The surface this antibody Fv covers on the putative catabolite repression HPr-like protein of Kyrpidia spormannii centres on a helix rich in both charged and hydrophobic side chains. A short, largely hydrophobic stretch flanks it on one side, and the C-terminal helix on the other.

Target sequence: MMTVQYLYSETVTVQRALTPEQTLEIVRMATRYDSEIQFRKYFFQGEAPLGGLTREANGKSVLGMLSLNLAKGDRVEIMTYGTDGDVALRTMVDFLQET

Starting design: VH: EVQLVESGGGLVQPGGSLRLSCAASGFTFKYYEDHWVRQAPGKGLEWVARIFNDMGITRYADSVKGRFTISADTSKNTAYLQMNSLRAEDTAVYYCSREGVDKEDREEVWGQGTLVTVSS VL: DIQMTQSPSSLSASVGDRVTITCRASQDISNLLAWYQQKPGKAPKLLIYSASNLESGVPSRFSGSRSGTDFTLTISSLQPEDFATYYCQQDRRVPYTFGQGTKVEIK

The predicted pose of the binder on its target:
Amino acid sequence: MMTVQYLYSETVTVQRALTPEQTLEIVRMATRYDSEIQFRKYFFQGEAPLGGLTREANGKSVLGMLSLNLAKGDRVEIMTYGTDGDVALRTMVDFLQET
Amino acid sequence: EVQLVESGGGLVQPGGSLRLSCAASGFTFKYYEDHWVRQAPGKGLEWVARIFNDMGITRYADSVKGRFTISADTSKNTAYLQMNSLRAEDTAVYYCSREGVDKEDREEVWGQGTLVTVSS
Amino acid sequence: DIQMTQSPSSLSASVGDRVTITCRASQDISNLLAWYQQKPGKAPKLLIYSASNLESGVPSRFSGSRSGTDFTLTISSLQPEDFATYYCQQDRRVPYTFGQGTKVEIK
């Protein structure tokens, strides 16, 4: 049986540098979802994208997520793919905006 | 086979101290957290404390803050709960549990518990 | 802290009955709600994580659902081994609070 799945995404600006604890909480929560979860950090020179430069991490990977080193002002896109991807995306975005 | 075994429970007077141990074996988790959860006789479950193993980051329930300290010795694969200034309401069976944090380690394991009785 | 209000506190049922237990969070927890079963003298056993995902090895008669901050555990046809106490726990925010429990007894 083929299941129709959607890619969900939302870009947020990080309001405060994430602590290691907050990053670990993101990973812990991400593992509760069946969907794939990716974080993509964008780099800009002023208002223009810096040559398409990005850094990506699997949201379910401790090492990957710690390596992003998300700081205040960073633009990060969260992308989810799977049947629970809409709930997964909302959880991740809400967490980032609360911290 | 993965296993957690609590120890260190016993009878103690109010104001006293105890140290509980949670010895882990058979785990291959690289990133995990250990929890203490307690249950007073005939009562429900109460989350007590958590430690992220890799960085030693701790959180506590308000009912135990300032009196209890969770810690870990990863070389011994053991977590600890130091309980000071014990009160009668701390009487409970204390369970430890371990949960993987990473995509490869989402298994949750519980010990069988150790009884702490705080009584004059 | 997030309060988890579980109801009923106890219920009596017969083998074969459909049983429902509810848990309400005092604030949004997304779907980050677990259900545990506990038998006397034993550690809690995880049944359901993320409101509706069945843990490996748990019988399919157990199911969970969410509507906003209201969560329901359902046992579609109660079996003799299901007489136990059930707890919800939220794991969205520290402290990871439990509900007060629901004891399911033989009628």

All structures and outcomes here are computed, with each effect judged from interface scores of predicted complexes rather than from experiment. Numbering is sequential along each chain. Antibody residues carry VH or VL, and unprefixed residues in a contact belong to the target.

At the start, VH covers Pro20 to Arg28 of the central helix and reaches Lys60, Val62 and Leu63. VL covers Glu25 to Tyr33 and meets the C-terminal helix between Val87 and Glu98. Each mutant is compared with its parent, the best design up to that point.

## Mutant 1: VH 106, VL 91 and VL 92

VH Arg106→Tyr + VL Asp91→Glu + VL Arg92→Lys is predicted to weaken binding greatly. In the parent, VH Arg106 rests against Thr31, VL Asp91 forms salt bridges with Arg28 and Arg32, and VL Arg92 pairs with Glu98. Both VL replacements conserve charge, yet the mutant cannot be placed reliably on the target, so no single replacement can be blamed.

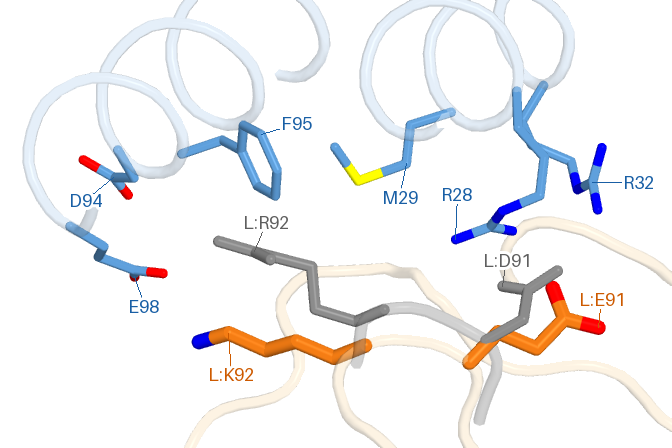
VL Arg92→Lys and VL Asp91→Glu, laid onto the parent's pose near Arg28, Arg32 and Glu98, with old side chains gray, new ones orange and target residues blue. The close-ups each come from a single predicted structure, whose polar contacts are dashed; a bond that most other predictions lack is treated as absent in the text.

## Mutant 2: VL 32

With VL Leu32→Met, predicted affinity falls. The CDR-L1 leucine lies against Met29, Arg32 and Tyr33, whereas methionine keeps only Met29. VL Ser50 gains packing against Arg32, but VH loses contacts with Pro20, Glu25 and Leu63. A branched side chain probably fills this spot better than a flexible, linear one.

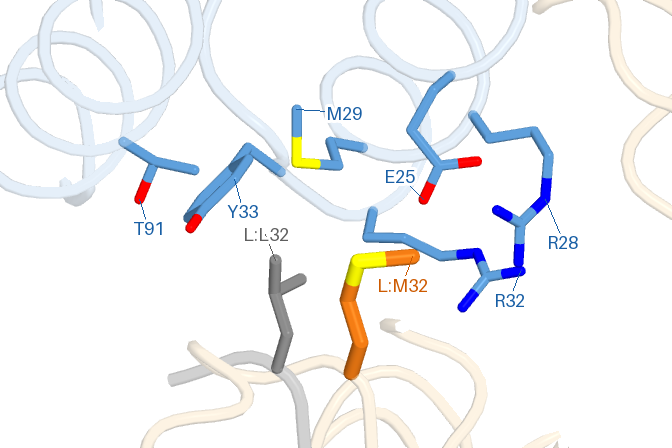
VL Leu32→Met with Met29, Arg32 and Tyr33.

## Mutant 3: VL 32

VL Leu32→Phe is a much poorer predicted binder. The ring keeps all three of leucine's partners and adds Thr91, so the local contacts do not explain the result. VH again loses Pro20 and Leu63, which may mean the bulkier ring shifts how the whole Fv sits. The starting design remains the parent.

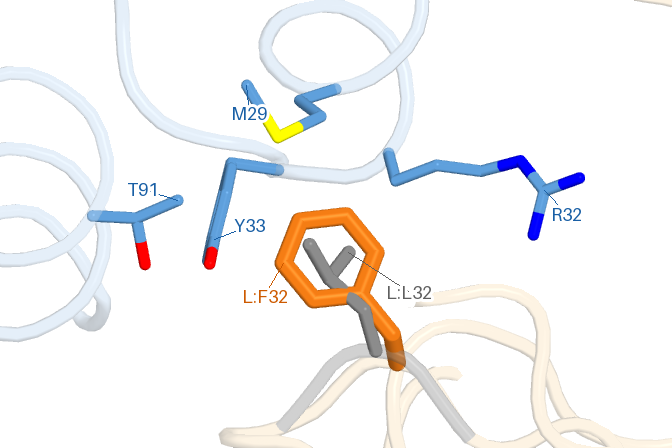
VL Leu32→Phe among Met29, Arg32, Tyr33 and Thr91.

## Mutant 4: VH 55

VH Met55→Phe is predicted to strengthen binding. This CDR-H2 methionine touches Pro20 and Leu24. Phenylalanine gives up Pro20, keeps Leu24 and reaches Val62 and Leu66. A broad, rigid ring seems well suited to this aliphatic patch, where it can bridge the central helix and the neighbouring stretch. The mutant becomes the parent.

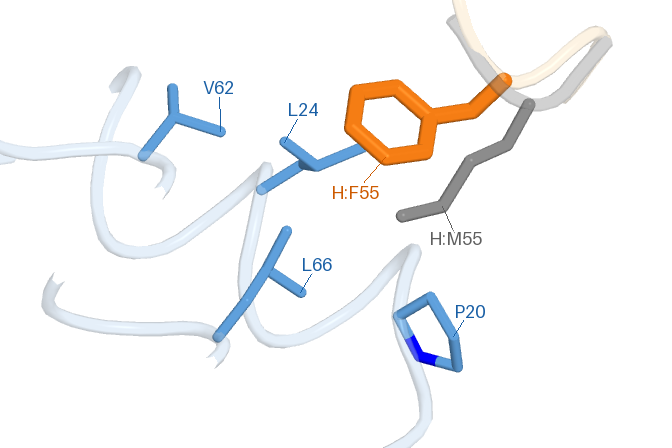
VH Met55→Phe with Pro20, Leu24, Val62 and Leu66.

## Mutant 5: VL 91

VL Asp91→Glu leaves predicted affinity about level. The longer CDR-L3 acid retains the Arg32 salt bridge and the backbone hydrogen bond to Arg28, but loses the Arg28 salt bridge, while VH Phe52 picks up Glu25. Either acid appears to serve, which suggests this replacement alone does not account for mutant 1. The parent keeps aspartate.

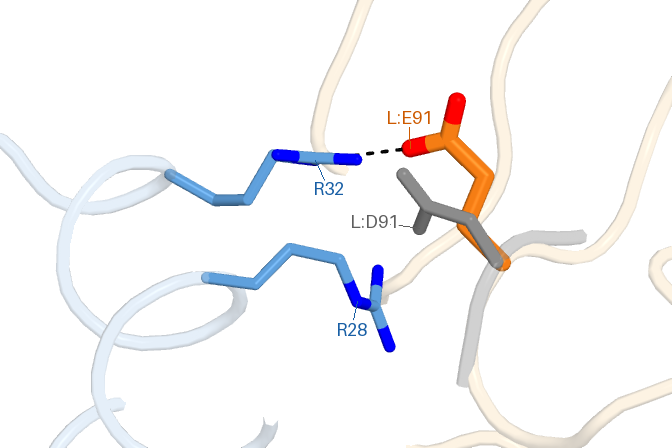
VL Asp91→Glu beside Arg28 and Arg32.

## Mutant 6: VL 92

After VL Arg92→Ser, predicted affinity falls sharply. Arginine reaches Glu98 to form a salt bridge, whereas the short, neutral serine only grazes Arg28 and Met29. VL Asp91 also loses its bridge to Arg28, but that was tolerated in mutant 5. The missing reach and charge at VL 92 are therefore the likelier cause.

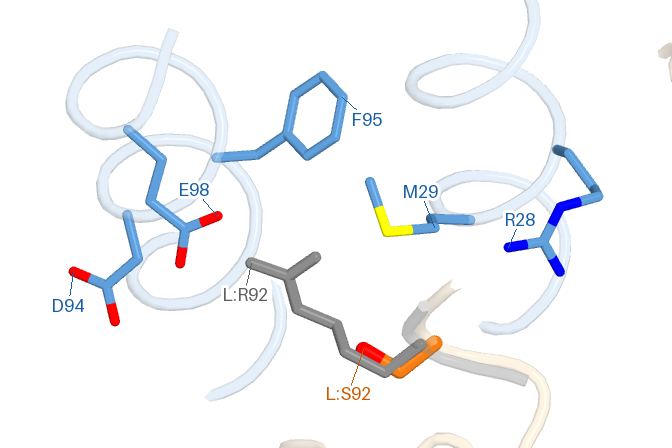
VL Arg92→Ser with Arg28, Met29 and Glu98.

## Mutant 7: VH 57, VH 101 and VL 53

VH Ile57→Tyr + VH Val101→Leu + VL Asn53→Tyr is a better predicted binder. VH Tyr57 adds Leu24 to isoleucine's contacts with Pro20 and Glu21. In CDR-H3, VH Leu101 keeps Arg28 and trades Val27 for Val62. In CDR-L2, where asparagine hardly meets the target, VL Tyr53 lies against Asp34 and Asp84 and hydrogen-bonds to the latter.

Nearby, VH Phe52 gains Glu21 and Glu25, and VH Asp102 gains Ser61. The larger side chains plausibly cover more surface, though their shares cannot be separated here. All three are carried forward.

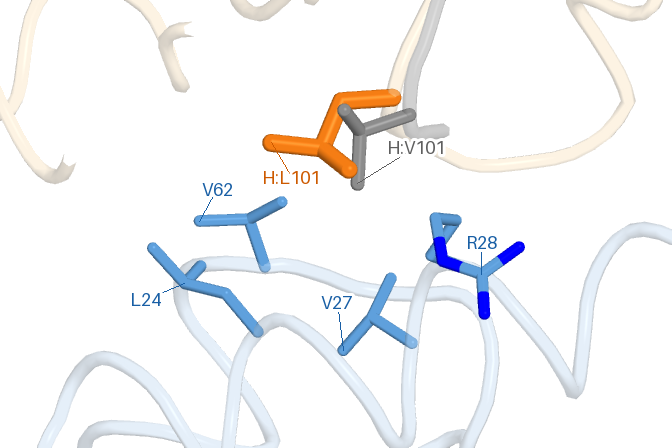
VH Val101→Leu among Leu24, Val27, Arg28 and Val62.

## Mutant 8: VH 50, VL 91 and VL 92

VH Arg50→Ile + VL Asp91→Lys + VL Arg92→Lys is far inferior by the score, and no dependable pose emerges. Isoleucine cannot make VH Arg50's salt bridges to Glu21 and Glu25. Lysine at VL 91 would bring positive charge toward Arg28 and Arg32, and at VL 92 it replaces an arginine that contacts Met29 and Glu98. Disrupted charge pairing is a reasonable explanation, without singling out one position.

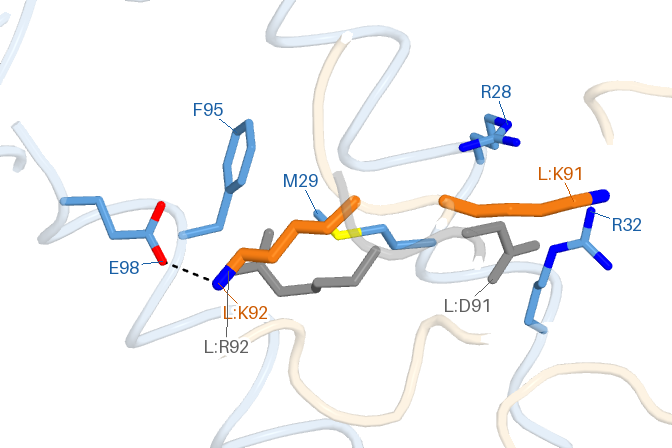
VL Asp91→Lys and VL Arg92→Lys with Arg28, Met29, Arg32 and Glu98.

## Mutant 9: VH 102

Predicted affinity is essentially unchanged by VH Asp102→Ser. Aspartate sits against Ser61 and Val62 and hydrogen-bonds to the Val62 backbone, while serine merely brushes Thr31 and Lys60. VH Leu101 loses Val62, and VH Lys103 exchanges its backbone hydrogen bond with Lys60 for packing. This part of CDR-H3 apparently tolerates rearrangement. The parent stands.

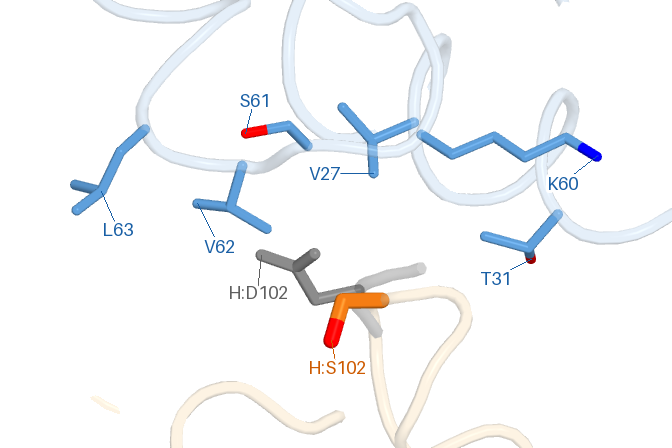
VH Asp102→Ser near Thr31, Lys60, Ser61 and Val62.

## Mutant 10: VH 57

The reversion VH Tyr57→Ile is comparable to the parent by the score. Isoleucine keeps Pro20 and Glu21 but lets go of Leu24, and VH Arg59 packs against Glu21 in place of VH Phe52. Mutant 7's gain therefore probably comes from VH Leu101, VL Tyr53 or both. Tyrosine is retained.

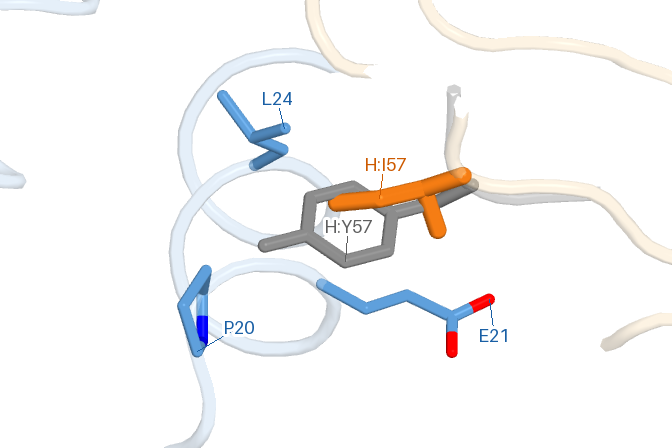
VH Tyr57→Ile with Pro20, Glu21 and Leu24.

## Mutant 11: VH 33, VH 103 and VH 106

VH Glu33→Asp + VH Lys103→Ile + VH Arg106→Gly makes a much poorer predicted binder, with no trustworthy placement on the target. In the parent, VH Glu33 lies against Arg28, VH Lys103 makes a backbone hydrogen bond with Lys60, and VH Arg106 only skims Thr31. These modest contacts hardly explain so large a loss. A change in the shape of CDR-H3 is one possibility.

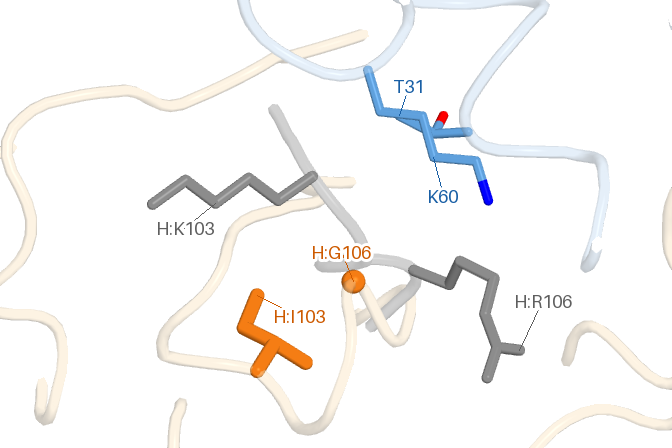
VH Lys103→Ile and VH Arg106→Gly, laid onto the parent's pose near Thr31 and Lys60.

## Mutant 12: VH 58

VH Thr58→Arg makes no appreciable difference to predicted binding. Both residues have only marginal contact with Glu21, and arginine forms no salt bridge. A complementary charge seems to offer little unless it is positioned to meet its partner. Threonine stays.

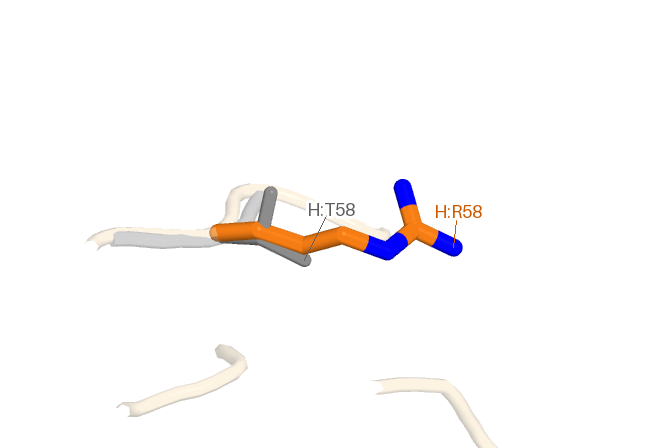
VH Thr58→Arg, with no target residue near enough to be drawn.

## Mutant 13: VH 31, VH 102 and VL 49

With VH Tyr31→Phe + VH Asp102→Gly + VL Tyr49→Phe, predicted affinity holds steady. VH Phe31 covers Val62 and Leu63 as tyrosine does, suggesting that the hydroxyl is dispensable. Glycine gives up VH Asp102's packing and hydrogen bond, much as serine does. Either ring at framework position VL 49 makes only glancing contact with Arg32. None is carried forward.

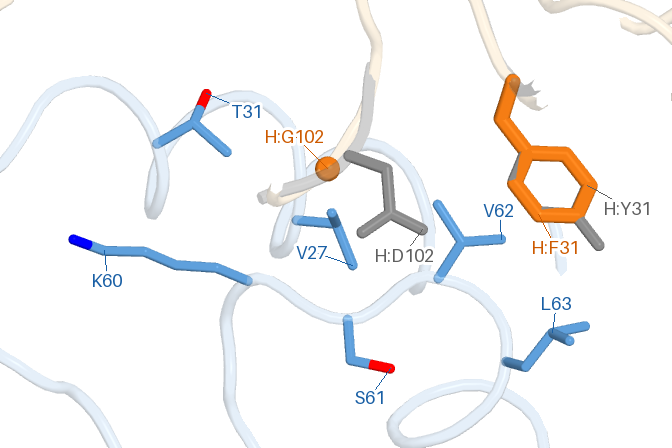
VH Asp102→Gly and VH Tyr31→Phe around Lys60, Ser61, Val62 and Leu63.

## Mutant 14: VH 57, VL 32 and VL 53

VH Tyr57→Phe + VL Leu32→Lys + VL Tyr53→Val is predicted to weaken binding severely. VH Phe57 keeps all of tyrosine's partners. VL Lys32 contacts Met29 and hydrogen-bonds to its backbone, but loses Arg32 and Tyr33 and brings a positive charge into an arginine's neighbourhood. VL Val53 no longer holds Asp34 or Asp84. The two VL replacements are the likelier causes, in unknown proportion.

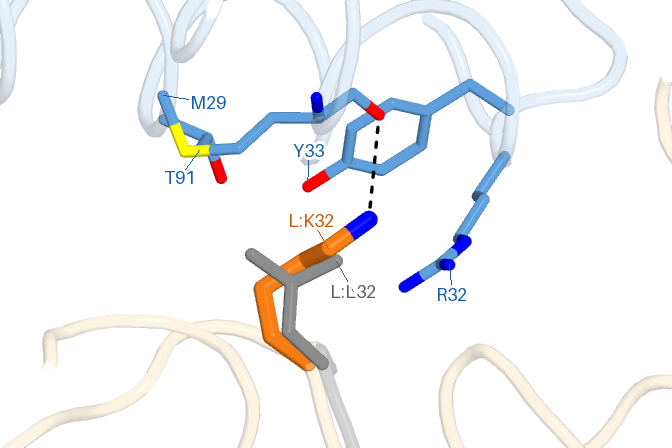
VL Leu32→Lys with Met29, Arg32, Tyr33 and Thr91.

## Mutant 15: VH 52, VL 49 and VL 93

VH Phe52→Val + VL Tyr49→Asp + VL Arg93→Lys is inferior by the score. The CDR-H2 phenylalanine spans Glu21, Leu24, Glu25 and Arg28, while valine scarcely reaches Leu24. VL Asp49 gains a salt bridge to Arg32, but VL Lys93 loses arginine's bridge to Glu98. VH Arg50 also loses Glu25, and VH Glu33 leaves Arg28 and lies near the like-charged Glu25. Any benefit from the new bridge seems outweighed.

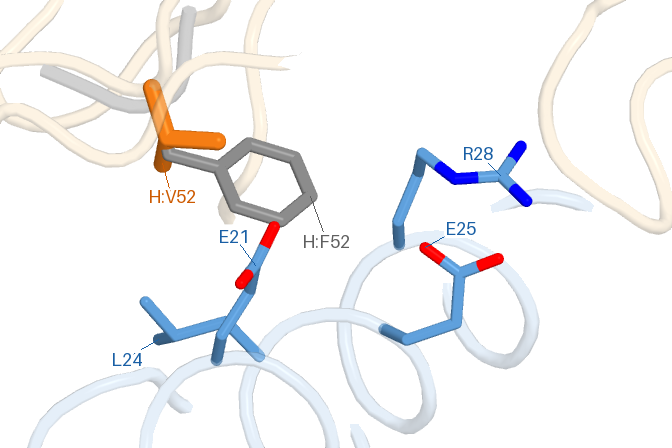
VH Phe52→Val facing Glu21, Leu24, Glu25 and Arg28.

## Mutant 16: VH 52

Predicted affinity falls with VH Phe52→Ala. Like valine, alanine keeps only a faint contact with Leu24, and the same disturbances appear at VH Arg50 and VH Glu33. The ring probably both covers the helix and supports the charge arrangement beside it. Its removal could account for much of mutant 15's loss.

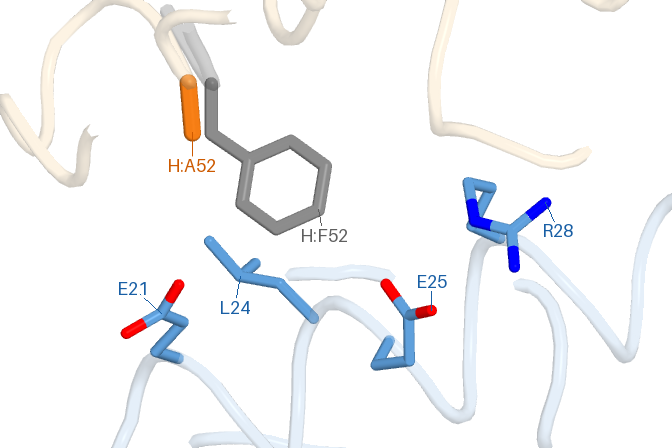
VH Phe52→Ala with Glu21, Leu24, Glu25 and Arg28.

## Mutant 17: VH 59

VH Arg59→Lys is an equivalent predicted binder. Lysine preserves the salt bridge to Glu21, so either long, basic side chain appears adequate here. The parent keeps arginine.

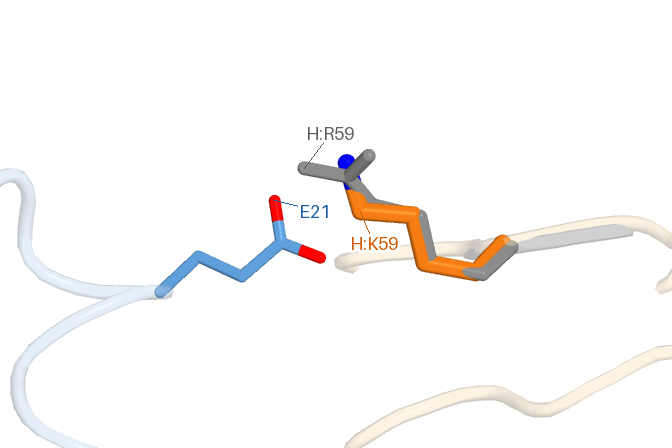
VH Arg59→Lys beside Glu21.

## The resulting design

The best design is mutant 7, which differs from the start by VH Met55→Phe + VH Ile57→Tyr + VH Val101→Leu + VL Asn53→Tyr. It is a far better predicted binder than the starting design, and its interface is modelled with confidence.

Final design: VH: EVQLVESGGGLVQPGGSLRLSCAASGFTFKYYEDHWVRQAPGKGLEWVARIFNDFGYTRYADSVKGRFTISADTSKNTAYLQMNSLRAEDTAVYYCSREGLDKEDREEVWGQGTLVTVSS VL: DIQMTQSPSSLSASVGDRVTITCRASQDISNLLAWYQQKPGKAPKLLIYSASYLESGVPSRFSGSRSGTDFTLTISSLQPEDFATYYCQQDRRVPYTFGQGTKVEIK

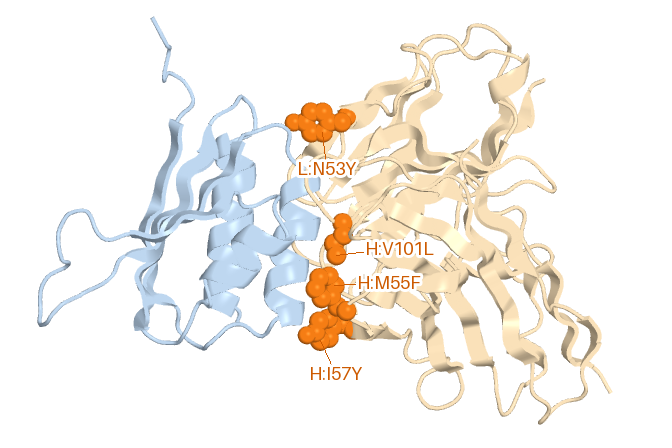
The whole final complex, with the target pale blue, the binder pale orange and side chains that differ from the start as orange spheres.

## What this target wants

The predictions favor aromatic rings at VH 52, across the central helix, and VH 55, on the patch formed by Leu24, Val62 and Leu66. They favor leucine at VL 32, against Met29, Arg32 and Tyr33, and arginine at VL 92, reaching Glu98. Leucine at VH 101 and tyrosine at VL 53 are worth keeping together, since their contributions are unresolved.

The best models also match the target's charges, with VH Arg50 and a basic VH 59 facing Glu21, VL Arg93 facing Glu98, and an acid at VL 91 facing Arg28 and Arg32. Support for VH Arg50 and VL Arg93 comes only from contacts and combined replacements. VH 57, VH 58 and VH 102 tolerate the alternatives tried, and VH 31 accepts either tyrosine or phenylalanine.

The predictions argue against shrinking VH 52, putting serine at VL 92, or exchanging VL Leu32 for methionine, phenylalanine or probably lysine. Replacing several charged residues at once also calls for caution, even when some of the replacements look conservative.